# Designing a Minibinder Against a MarR Family Regulator, One Mutation at a Time

The surface in play is a strip of target helix running from His20 through Asn23, Leu24 and Asp26 to Leu27, together with a nearby patch at Val38 and Arg39. It mixes greasy leucines and a valine with polar side chains, one clear negative charge (Asp26) and one clear positive charge (Arg39). The target is a MarR family transcriptional regulator from *Nonomuraea phyllanthi*, and the sequence used may be a single domain of it. MarR proteins are bacterial regulators that bind DNA.

Target sequence: MVLNSLAAAEAAGLNATDYHALNLLDLTGPLTSGELAVRAGLTTGATTRLIDRLERGGHARRVPDPADRRKVMVESAGTPEGLIAAARNA

The binder is a 69-residue helical minibinder. In the starting model, its helices 1 and 3 made the contacts. On helix 1, Leu8 sat against target Asn23, Asp26 and Leu27, while Thr11 hydrogen-bonded to His20 and Asn23. On helix 3, Arg47 and Arg51 paired with Asp26, and Tyr57, Ser58 and Ile61 gathered around Arg39.

Starting design: SSESVEALFITLLRLIDSALDRTDDDDIADELYDLAADVKENGRGDRRKLRKYAKRYSRIIEKMAKKNR

Here is the predicted structure of the unmutated complex.
């Protein structure tokens, strides 16, 4: 689980596009940057900046693609606090 | 949580609408309309179904991308 609302995302420094991309990653599991761009309807450059914002905030991370280690996947990470809270309170 | 499931539902419908704006292929549009109807009818509050619908969305987007190239 990641962010529960757009208001919470904005309080964490994420815009609406960031929020929906993060939800997309929750829905699909890991995606390459190119897959994320196409599915979110973003340019390559906008996608790179979005991934950087999500990583900086601890919401996503880049991981190697297990099928092709030259490719990089992006996956939802959640915040450490969010993961602990969800495990405890859920 | 139940709040995050609602967020996923909203996001998926938004993504489908955005894809409809980007395609001029009648078959792709029909698939997206059918998916949106299923999501609206059956997806609210059901994380498992929403994830299955997202896989269907991804397959449609792959088709759309291939037809553009």
């Amino acid at each position: 689980m990641v962010l529960n609302s757009l208001a919470a995302a904005e309080a964490a420094g994420l815009n609406a596009t960031d929020y929906h991309a993060l939800n997309l990653l929750d829905l699909t599991g890991p995606l390459t940057s190119g897959e994320l761009a196409v599915r979110a309807g973003l340019t390559t450059g906008a996608t790179t900046r979005l991934i950087d914002r999500l990583e900086r905030g601890g919401h996503a991370r880049r991981v190697p693609d297990p099928a092709d280690r030259r490719k990089v996947m992006v996956e939802s990470a959640g915040t450490p606090e969010g993961l602990i809270a969800a495990a405890r309170n859920a | 949580s139940s709040e995050s499931v609602e967020a996923l539902f909203i996001t998926l419908l938004r993504l489908i609408d955005s894809a409809l704006d980007r395609t001029d292929d009648d078959d792709i549009a029909d698939e997206l309309y059918d998916l949106a109807a299923d999501v609206k009818e059956n997806g609210r509050g059901d994380r498992r179904k929403l994830r299955k619908y997202a896989k269907r969305y991804s397959r449609i987007i792959e088709k759309m991308a291939k037809k553009n190239r």

Structures and binding outcomes alike were computed from predicted complexes; nothing here has been measured. Each variant was compared with the parent, meaning the best design up to that point, and replaced it only if it was predicted to bind better. Both chains have a residue 26, so the text says whose is meant.

## 1. Valine at position 7

The first mutation put valine in place of Ala7 on helix 1. In the parent, this small side chain only grazed target Asn4, Tyr19 and Asn23.

The variant was a far poorer predicted binder, and the parent stayed. The model no longer placed the binder dependably, so there were no new contacts to read. Valine is bulkier than alanine, and the likely problem is a lack of room beside the target helix.

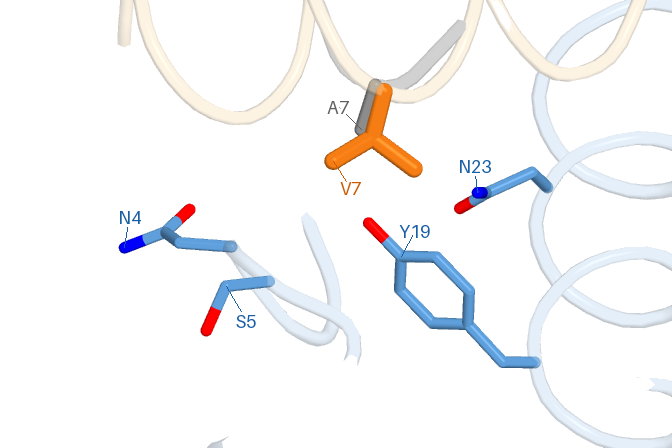
Valine in place of binder Ala7 (orange, old alanine gray), laid onto the parent's pose near target Asn4, Ser5, Tyr19 and Asn23 (blue). Each close-up shows one of several predicted models, with close polar atoms joined by dashes; the text counts only contacts that most of the models share.

## 2. Lysine at position 26

Next came lysine in place of the binder's Asp26, on helix 2. The aspartate had no lasting contact with the target.

This variant outperformed the parent in silico and became the new parent. The lysine did not settle against the target either, so contacts don't explain the gain. One possibility is that it eased repulsion within the binder, since it broke up a run of four aspartates.

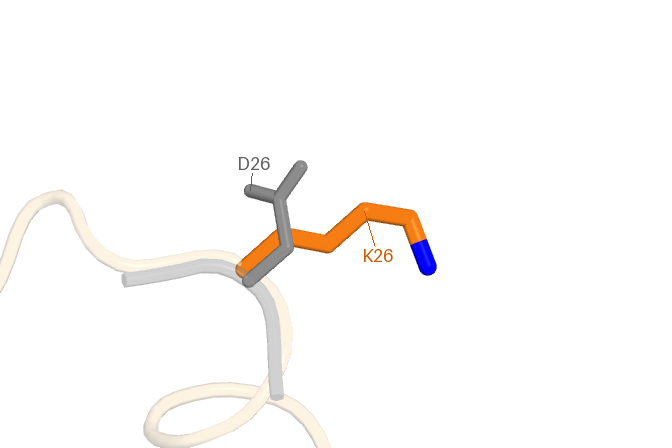
Lysine in place of binder Asp26, with no target residue close enough to be drawn.

## 3. Lysine at position 51

Here lysine replaced Arg51 on helix 3. The arginine formed a salt bridge with target Asp26, hydrogen-bonded to that residue's backbone and lay against Leu27.

Predicted affinity was about the same, so the parent was kept. Lysine held on to Leu27 but lost both links to Asp26. Arg47 also paired with Asp26 in the starting model, which may be why the loss cost so little.

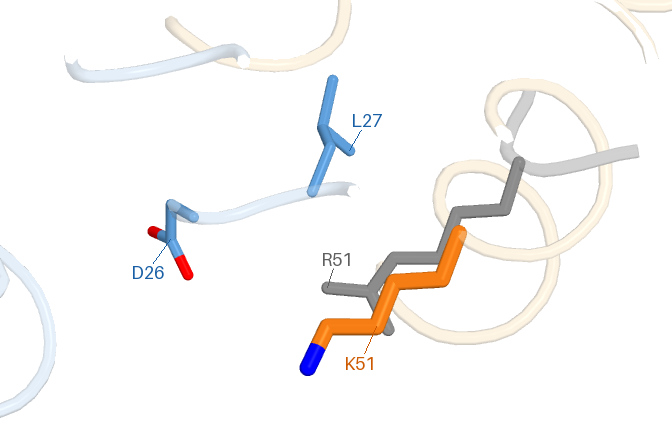
Lysine in place of binder Arg51, beside target Asp26 and Leu27.

## 4. Arginine at position 4, serine at position 11

Two helix 1 mutations arrived together: arginine in place of Ser4 and serine in place of Thr11. Ser4 had no steady partner on the target. Thr11 hydrogen-bonded to His20 and Asn23 and packed against both.

The pair was predicted to bind better than the parent and was carried forward. Arg4 reached Asn23 with a hydrogen bond and target Asp26 with a salt bridge, while Ser11 kept all of the threonine's contacts. Elsewhere, Arg22 came to rest on Gly41. The new charge pairing is a natural candidate for the gain, but the two mutations were not separated, so neither can be credited alone.

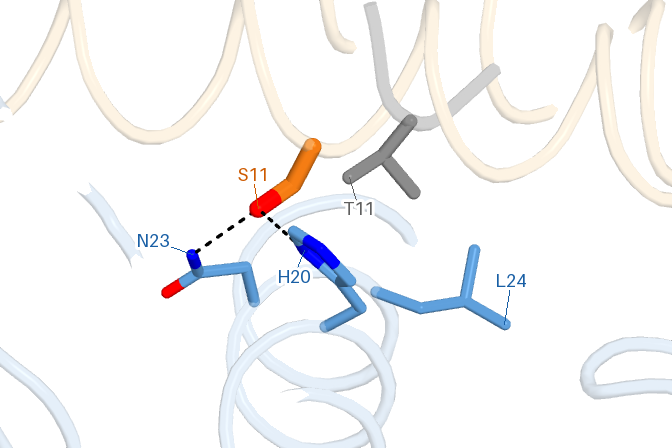
Serine in place of binder Thr11, near target His20, Asn23 and Leu24.

## 5. Glutamate at position 40, asparagine at position 46

This variant carried glutamate in place of Lys40 on helix 2 and asparagine in place of Asp46 in a loop. Neither original residue had a stable contact with the target.

The predictions barely moved, and the parent remained. The new residues found no partners either, which fits positions that lie away from the interface.

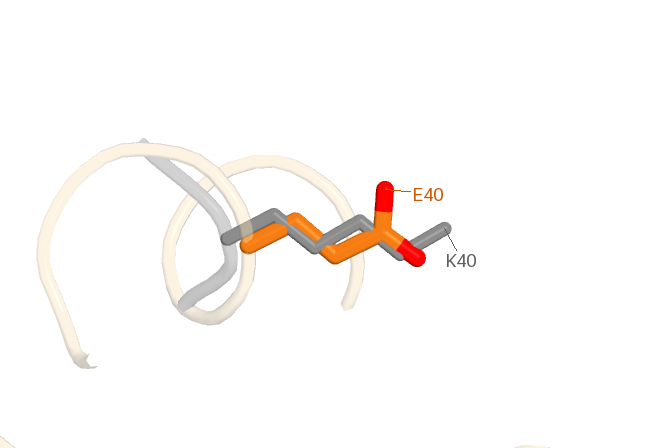
Glutamate in place of binder Lys40, with no target residue near enough to be drawn.

## 6. Tryptophan at position 7, glutamine at position 57

Tryptophan went in for Ala7, and glutamine for Tyr57 on helix 3. Ala7 brushed Tyr19 and Asn23. Tyr57 packed against Arg39 and hydrogen-bonded to its backbone.

The double variant underperformed the parent in silico by a wide margin and was dropped. No trustworthy binding pose came out of the model. Tryptophan is far larger than alanine, so crowding is again a fair suspicion, but the loss of the tyrosine may have contributed and the two effects can't be divided.

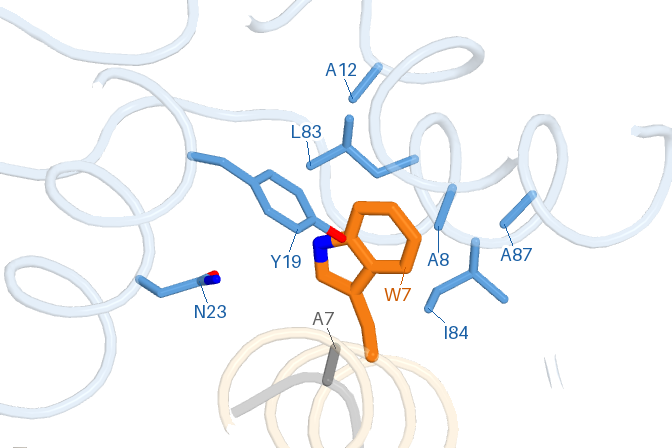
Tryptophan in place of binder Ala7, with target Tyr19, Asn23, Leu83 and Ile84 among the neighbors.

## 7. Alanine at position 3

Alanine replaced Glu3, near the start of helix 1. The glutamate had no more than a glancing contact with target Leu3.

Predicted affinity held steady, and the parent stayed in place. Alanine made no lasting contact, while Tyr57 picked up packing against Leu24. So slight a contact probably had little to lose.

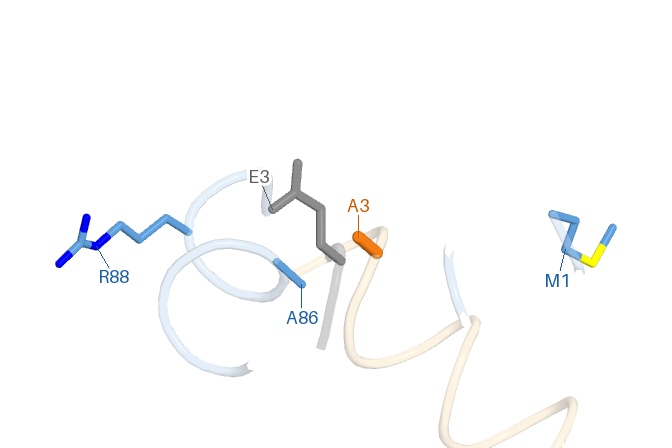
Alanine in place of binder Glu3, with target Met1, Ala86 and Arg88.

## 8. Phenylalanine at position 8, glutamate at position 22

Both mutations fell on helix 1: phenylalanine in place of Leu8 and glutamate in place of Arg22. Leu8 nestled against Asn23, Asp26 and Leu27 of the target. Arg22 hydrogen-bonded to the backbone of Val38 and packed on Gly41.

The result was a much poorer predicted binder, and the parent was retained. The model lost its grip on how the two proteins fit together. Extra bulk at 8 and reversed charge at 22 are both plausible causes, and this variant can't tell them apart.

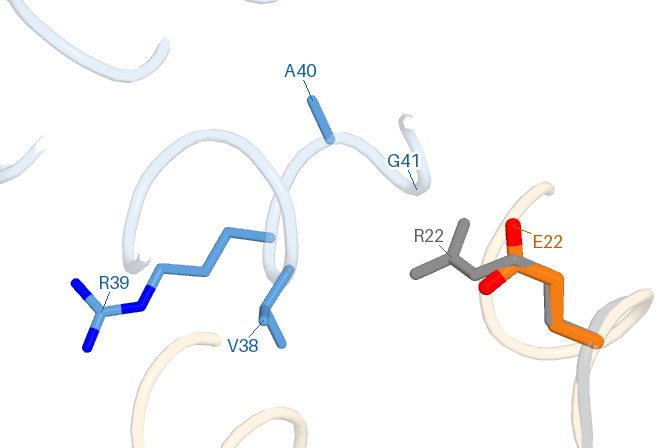
Glutamate in place of binder Arg22, laid onto the parent's pose by target Val38, Arg39, Ala40 and Gly41.

## 9. Histidine at position 4

Histidine took the place of Arg4, which had hydrogen-bonded to Asn23 and formed a salt bridge with target Asp26.

In silico, this variant and the parent were nearly level, so the parent was kept. Histidine hydrogen-bonded to Asp26 and rested on Pro80, but lost the link to Asn23. Keeping a polar tie to Asp26 may have been enough to hold the prediction steady.

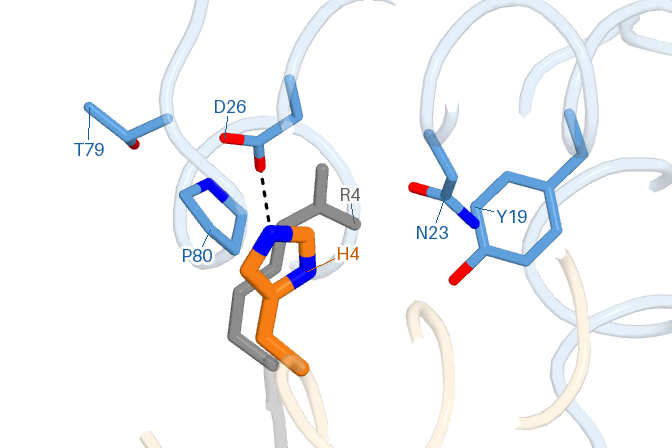
Histidine in place of binder Arg4, among target Tyr19, Asn23, Asp26, Thr79 and Pro80.

## 10. Alanine at position 47

Alanine replaced Arg47 on helix 3, whose one contact was a salt bridge with target Asp26.

Predicted affinity was essentially unchanged, and the parent stood. The alanine touched nothing steadily, though Tyr57 gained packing on Leu24. Arg4 also paired with Asp26 in the parent, so the lost charge was probably covered in part.

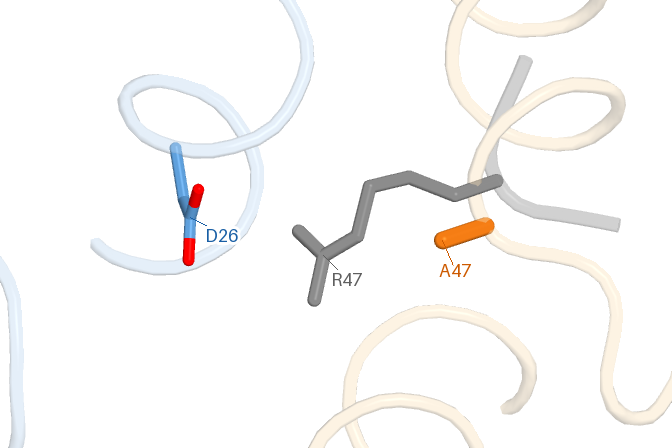
Alanine in place of binder Arg47, facing target Asp26.

## 11. Glycine at position 11

Glycine went in for Ser11, the residue that hydrogen-bonded to His20 and Asn23 and packed against them.

The variant was predicted to bind far worse, and the parent was kept. Glycine merely skimmed the same two residues. It has no side chain to offer a hydrogen bond, which is the likely reason for the drop.

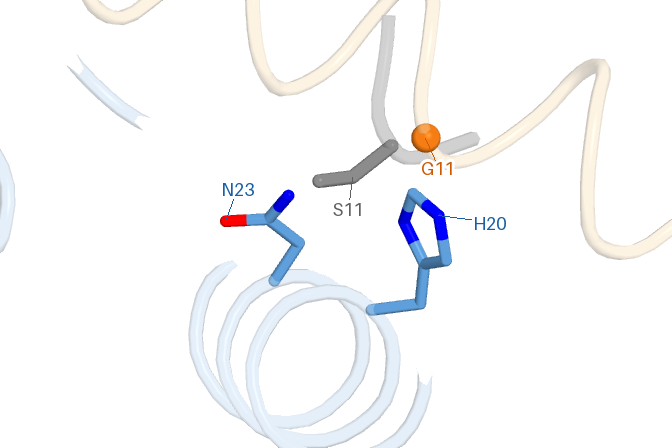
Glycine in place of binder Ser11, near target His20 and Asn23.

## 12. Glutamine at position 3

Position 3 came up again, now with glutamine in place of Glu3. As before, the glutamate only skirted target Leu3.

This made no real difference to predicted affinity, and the parent carried on. Glutamine touched Ile84 lightly instead, and Tyr57 again packed on Leu24. Removing the charge seems to matter little at this edge of the interface.

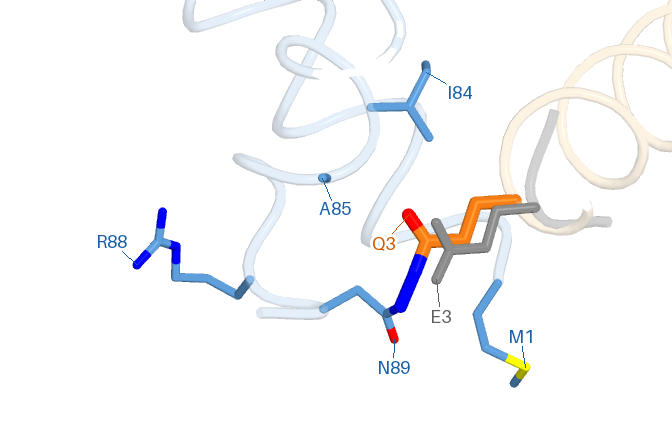
Glutamine in place of binder Glu3, with target Met1, Ile84, Ala85, Arg88 and Asn89.

## 13. Histidine at position 22

Histidine replaced Arg22, which hydrogen-bonded to the backbone of Val38 and lay on Gly41.

The change gave a poorer predicted binder, leaving the parent in place. Histidine held no steady contact with the target. It is shorter than arginine and may simply fall short.

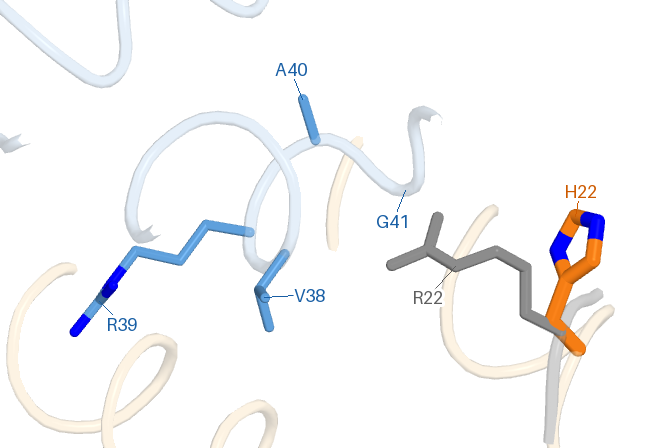
Histidine in place of binder Arg22, by target Val38, Arg39, Ala40 and Gly41.

## 14. Methionine at position 61

On helix 3, methionine took over from Ile61, which packed against Val38 and Arg39.

Predicted affinity increased, and the variant became the new parent. Methionine covered the same two residues. Around it, Tyr57 gained packing on Leu24, the backbone of Ser58 hydrogen-bonded to Arg39, and Ala65 settled on Val38. Methionine's longer, more flexible side chain may let helix 3 sit more snugly. The Tyr57 contact alone is a weak explanation, since it also appeared in variants that showed no gain.

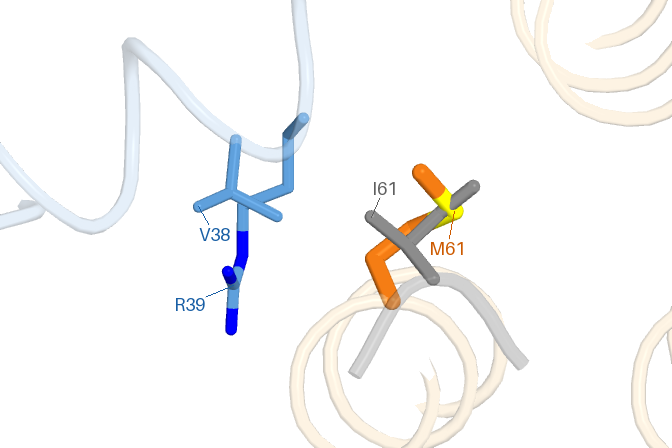
Methionine in place of binder Ile61, against target Val38 and Arg39.

## 15. Phenylalanine at position 50, glycine at position 65

Two helix 3 residues changed: phenylalanine in place of Leu50 and glycine in place of Ala65. Leu50 had only slight contact with Leu27, and Ala65 packed on Val38.

Together they were predicted to bind far worse, so the parent held. The model offered no reliable arrangement of the complex. Phenylalanine adds bulk and glycine removes a contact and can loosen a helix, but nothing here shows which mattered.

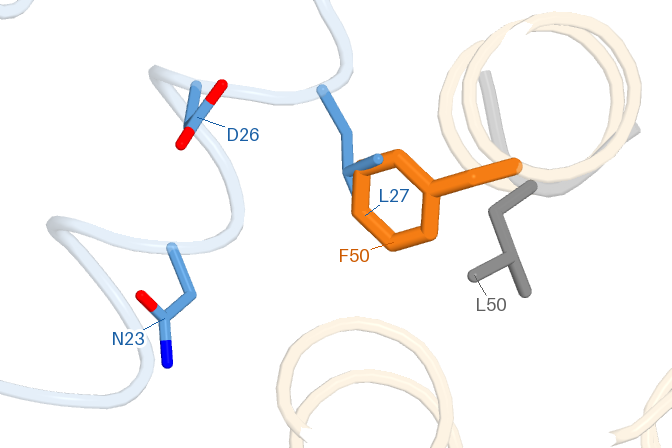
Phenylalanine in place of binder Leu50, laid onto the parent's pose near target Asn23, Asp26 and Leu27.

## 16. Tyrosine at position 22

Tyrosine now stood in place of Arg22, with the same contacts at stake: the backbone of Val38 and the surface of Gly41.

It underperformed the parent in silico and was not carried forward. Like histidine, tyrosine found no lasting contact. An aromatic ring does not seem to replace arginine's long, charged side chain here.

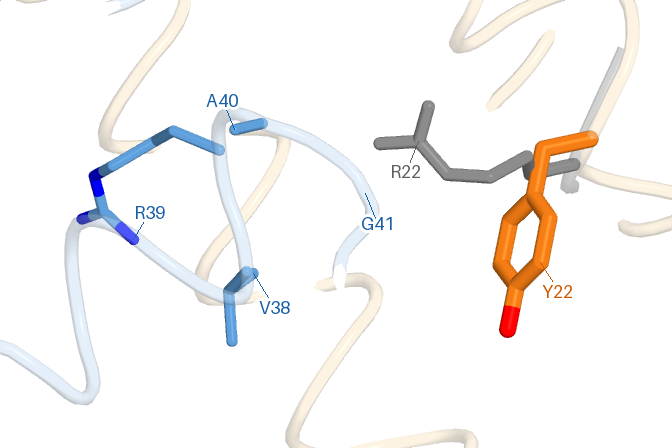
Tyrosine in place of binder Arg22, by target Val38, Arg39, Ala40 and Gly41.

## 17. Glutamate at position 58

Glutamate replaced Ser58, which packed on Arg39 and hydrogen-bonded to it through both backbone and side chain.

Despite the opposite charges, this was a far poorer predicted binder, and the parent remained. Glutamate did form a salt bridge with Arg39 and packed on Thr28, but the whole binder shifted. Arg4 and Ala7 moved onto Tyr19, Leu15 left His20 for Arg39, and Arg22 lost both its contacts. The larger side chain probably did not fit the original pose, and one new charge pair did not make up for the move.

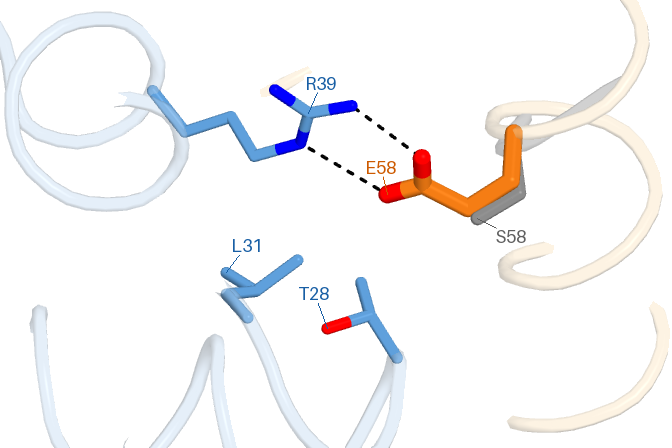
Glutamate in place of binder Ser58 near target Thr28, Leu31 and Arg39, with the old binder laid onto the new pose.

## 18. Glutamine at position 11, glutamate at position 14

Helix 1 took two mutations: glutamine in place of Ser11 and glutamate in place of Arg14. Ser11 hydrogen-bonded to His20 and Asn23 and packed on Asn23, while Arg14 lay against His20.

The pair was a much weaker predicted binder than the parent, which was kept. No confident placement emerged. Glutamine is larger than serine, and glutamate reverses a charge; either could be to blame.

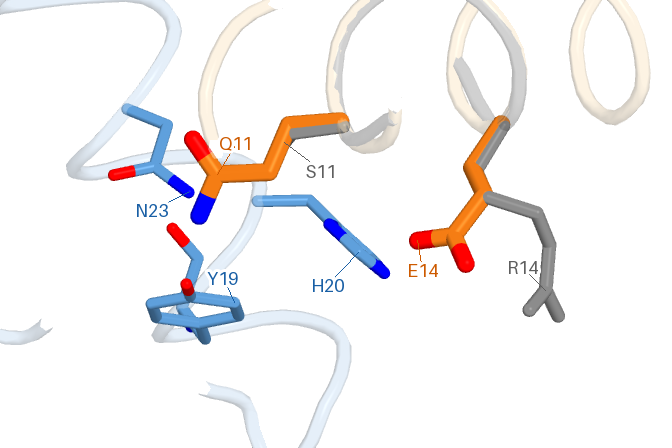
Glutamine in place of binder Ser11 and glutamate in place of Arg14, laid onto the parent's pose near target Tyr19, His20 and Asn23.

## 19. Alanine at position 57

Alanine replaced Tyr57, which packed on Leu24 and Arg39 and hydrogen-bonded to the backbone of Arg39.

The variant was predicted to bind worse, and the parent stayed. Alanine made no steady contact, and the binder shifted: Leu15 traded His20 for Arg39, Arg22 came off Gly41, and Ser58 lost its backbone hydrogen bond. Alanine has neither the ring nor the hydroxyl of tyrosine, which probably left helix 3 poorly anchored.

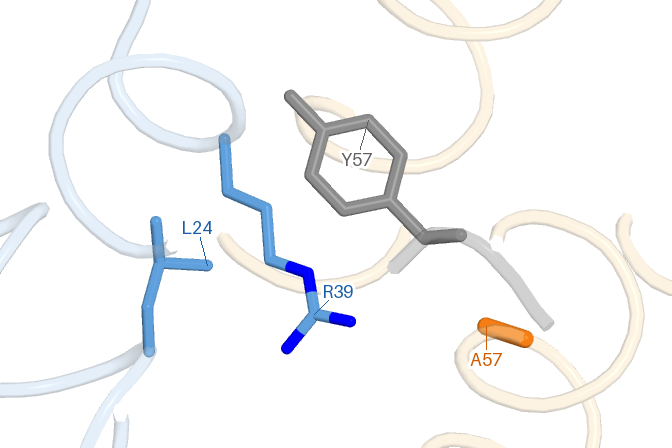
Alanine in place of binder Tyr57, beside target Leu24 and Arg39.

## The best design

The best design was the methionine variant from trial 14. It differs from the start by four mutations: Arg4, Ser11, Lys26 and Met61. It was a far better predicted binder than the starting design, with a confidently modeled interface.

Final design: SSERVEALFISLLRLIDSALDRTDDKDIADELYDLAADVKENGRGDRRKLRKYAKRYSRIMEKMAKKNR

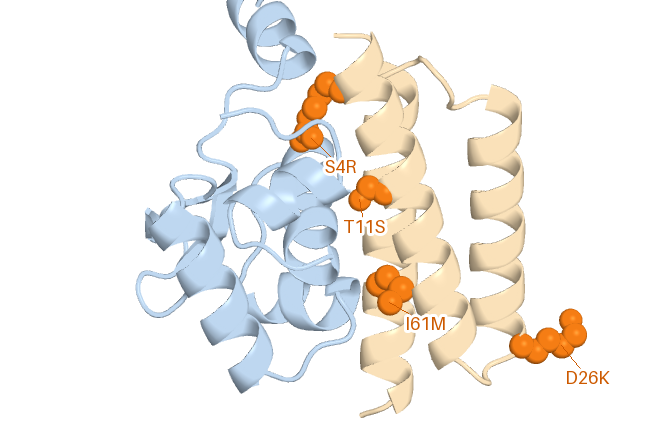
The whole final complex, with the target in pale blue, the binder in pale orange, and the side chains that differ from the start as orange spheres.

## What this target wants from a binder

The predictions favor a close fit along the target's His20 to Leu27 helix. Position 11 needs a small side chain with a hydroxyl: threonine and serine made the same contacts, while glycine was far worse. Glutamine also failed there, though alongside a change at 14. Position 7 should stay small, as valine alone was enough to spoil the prediction. Leu8 fills a greasy spot near Leu27 and is best left alone, although its only replacement was tested with a second mutation.

Around Val38 to Gly41, arginine at 22 is favored. Histidine and tyrosine each did worse, and glutamate failed in company with the change at 8. At Arg39, the predictions favor tyrosine at 57, a small serine at 58 and a flexible, greasy methionine at 61. Adding an acid at 58 to chase Arg39's charge is a trap, because the salt bridge formed and the pose still moved.

Target Asp26 attracts basic side chains, but no single one looked essential: swapping Arg51 for lysine or Arg47 for alanine changed little. Arg4 is a reasonable choice, though its benefit was never separated from that of Ser11, and histidine did about as well. Position 3 tolerates change. Lysine at 26 helped for reasons the contacts don't show, a reminder that residues away from the interface can matter too.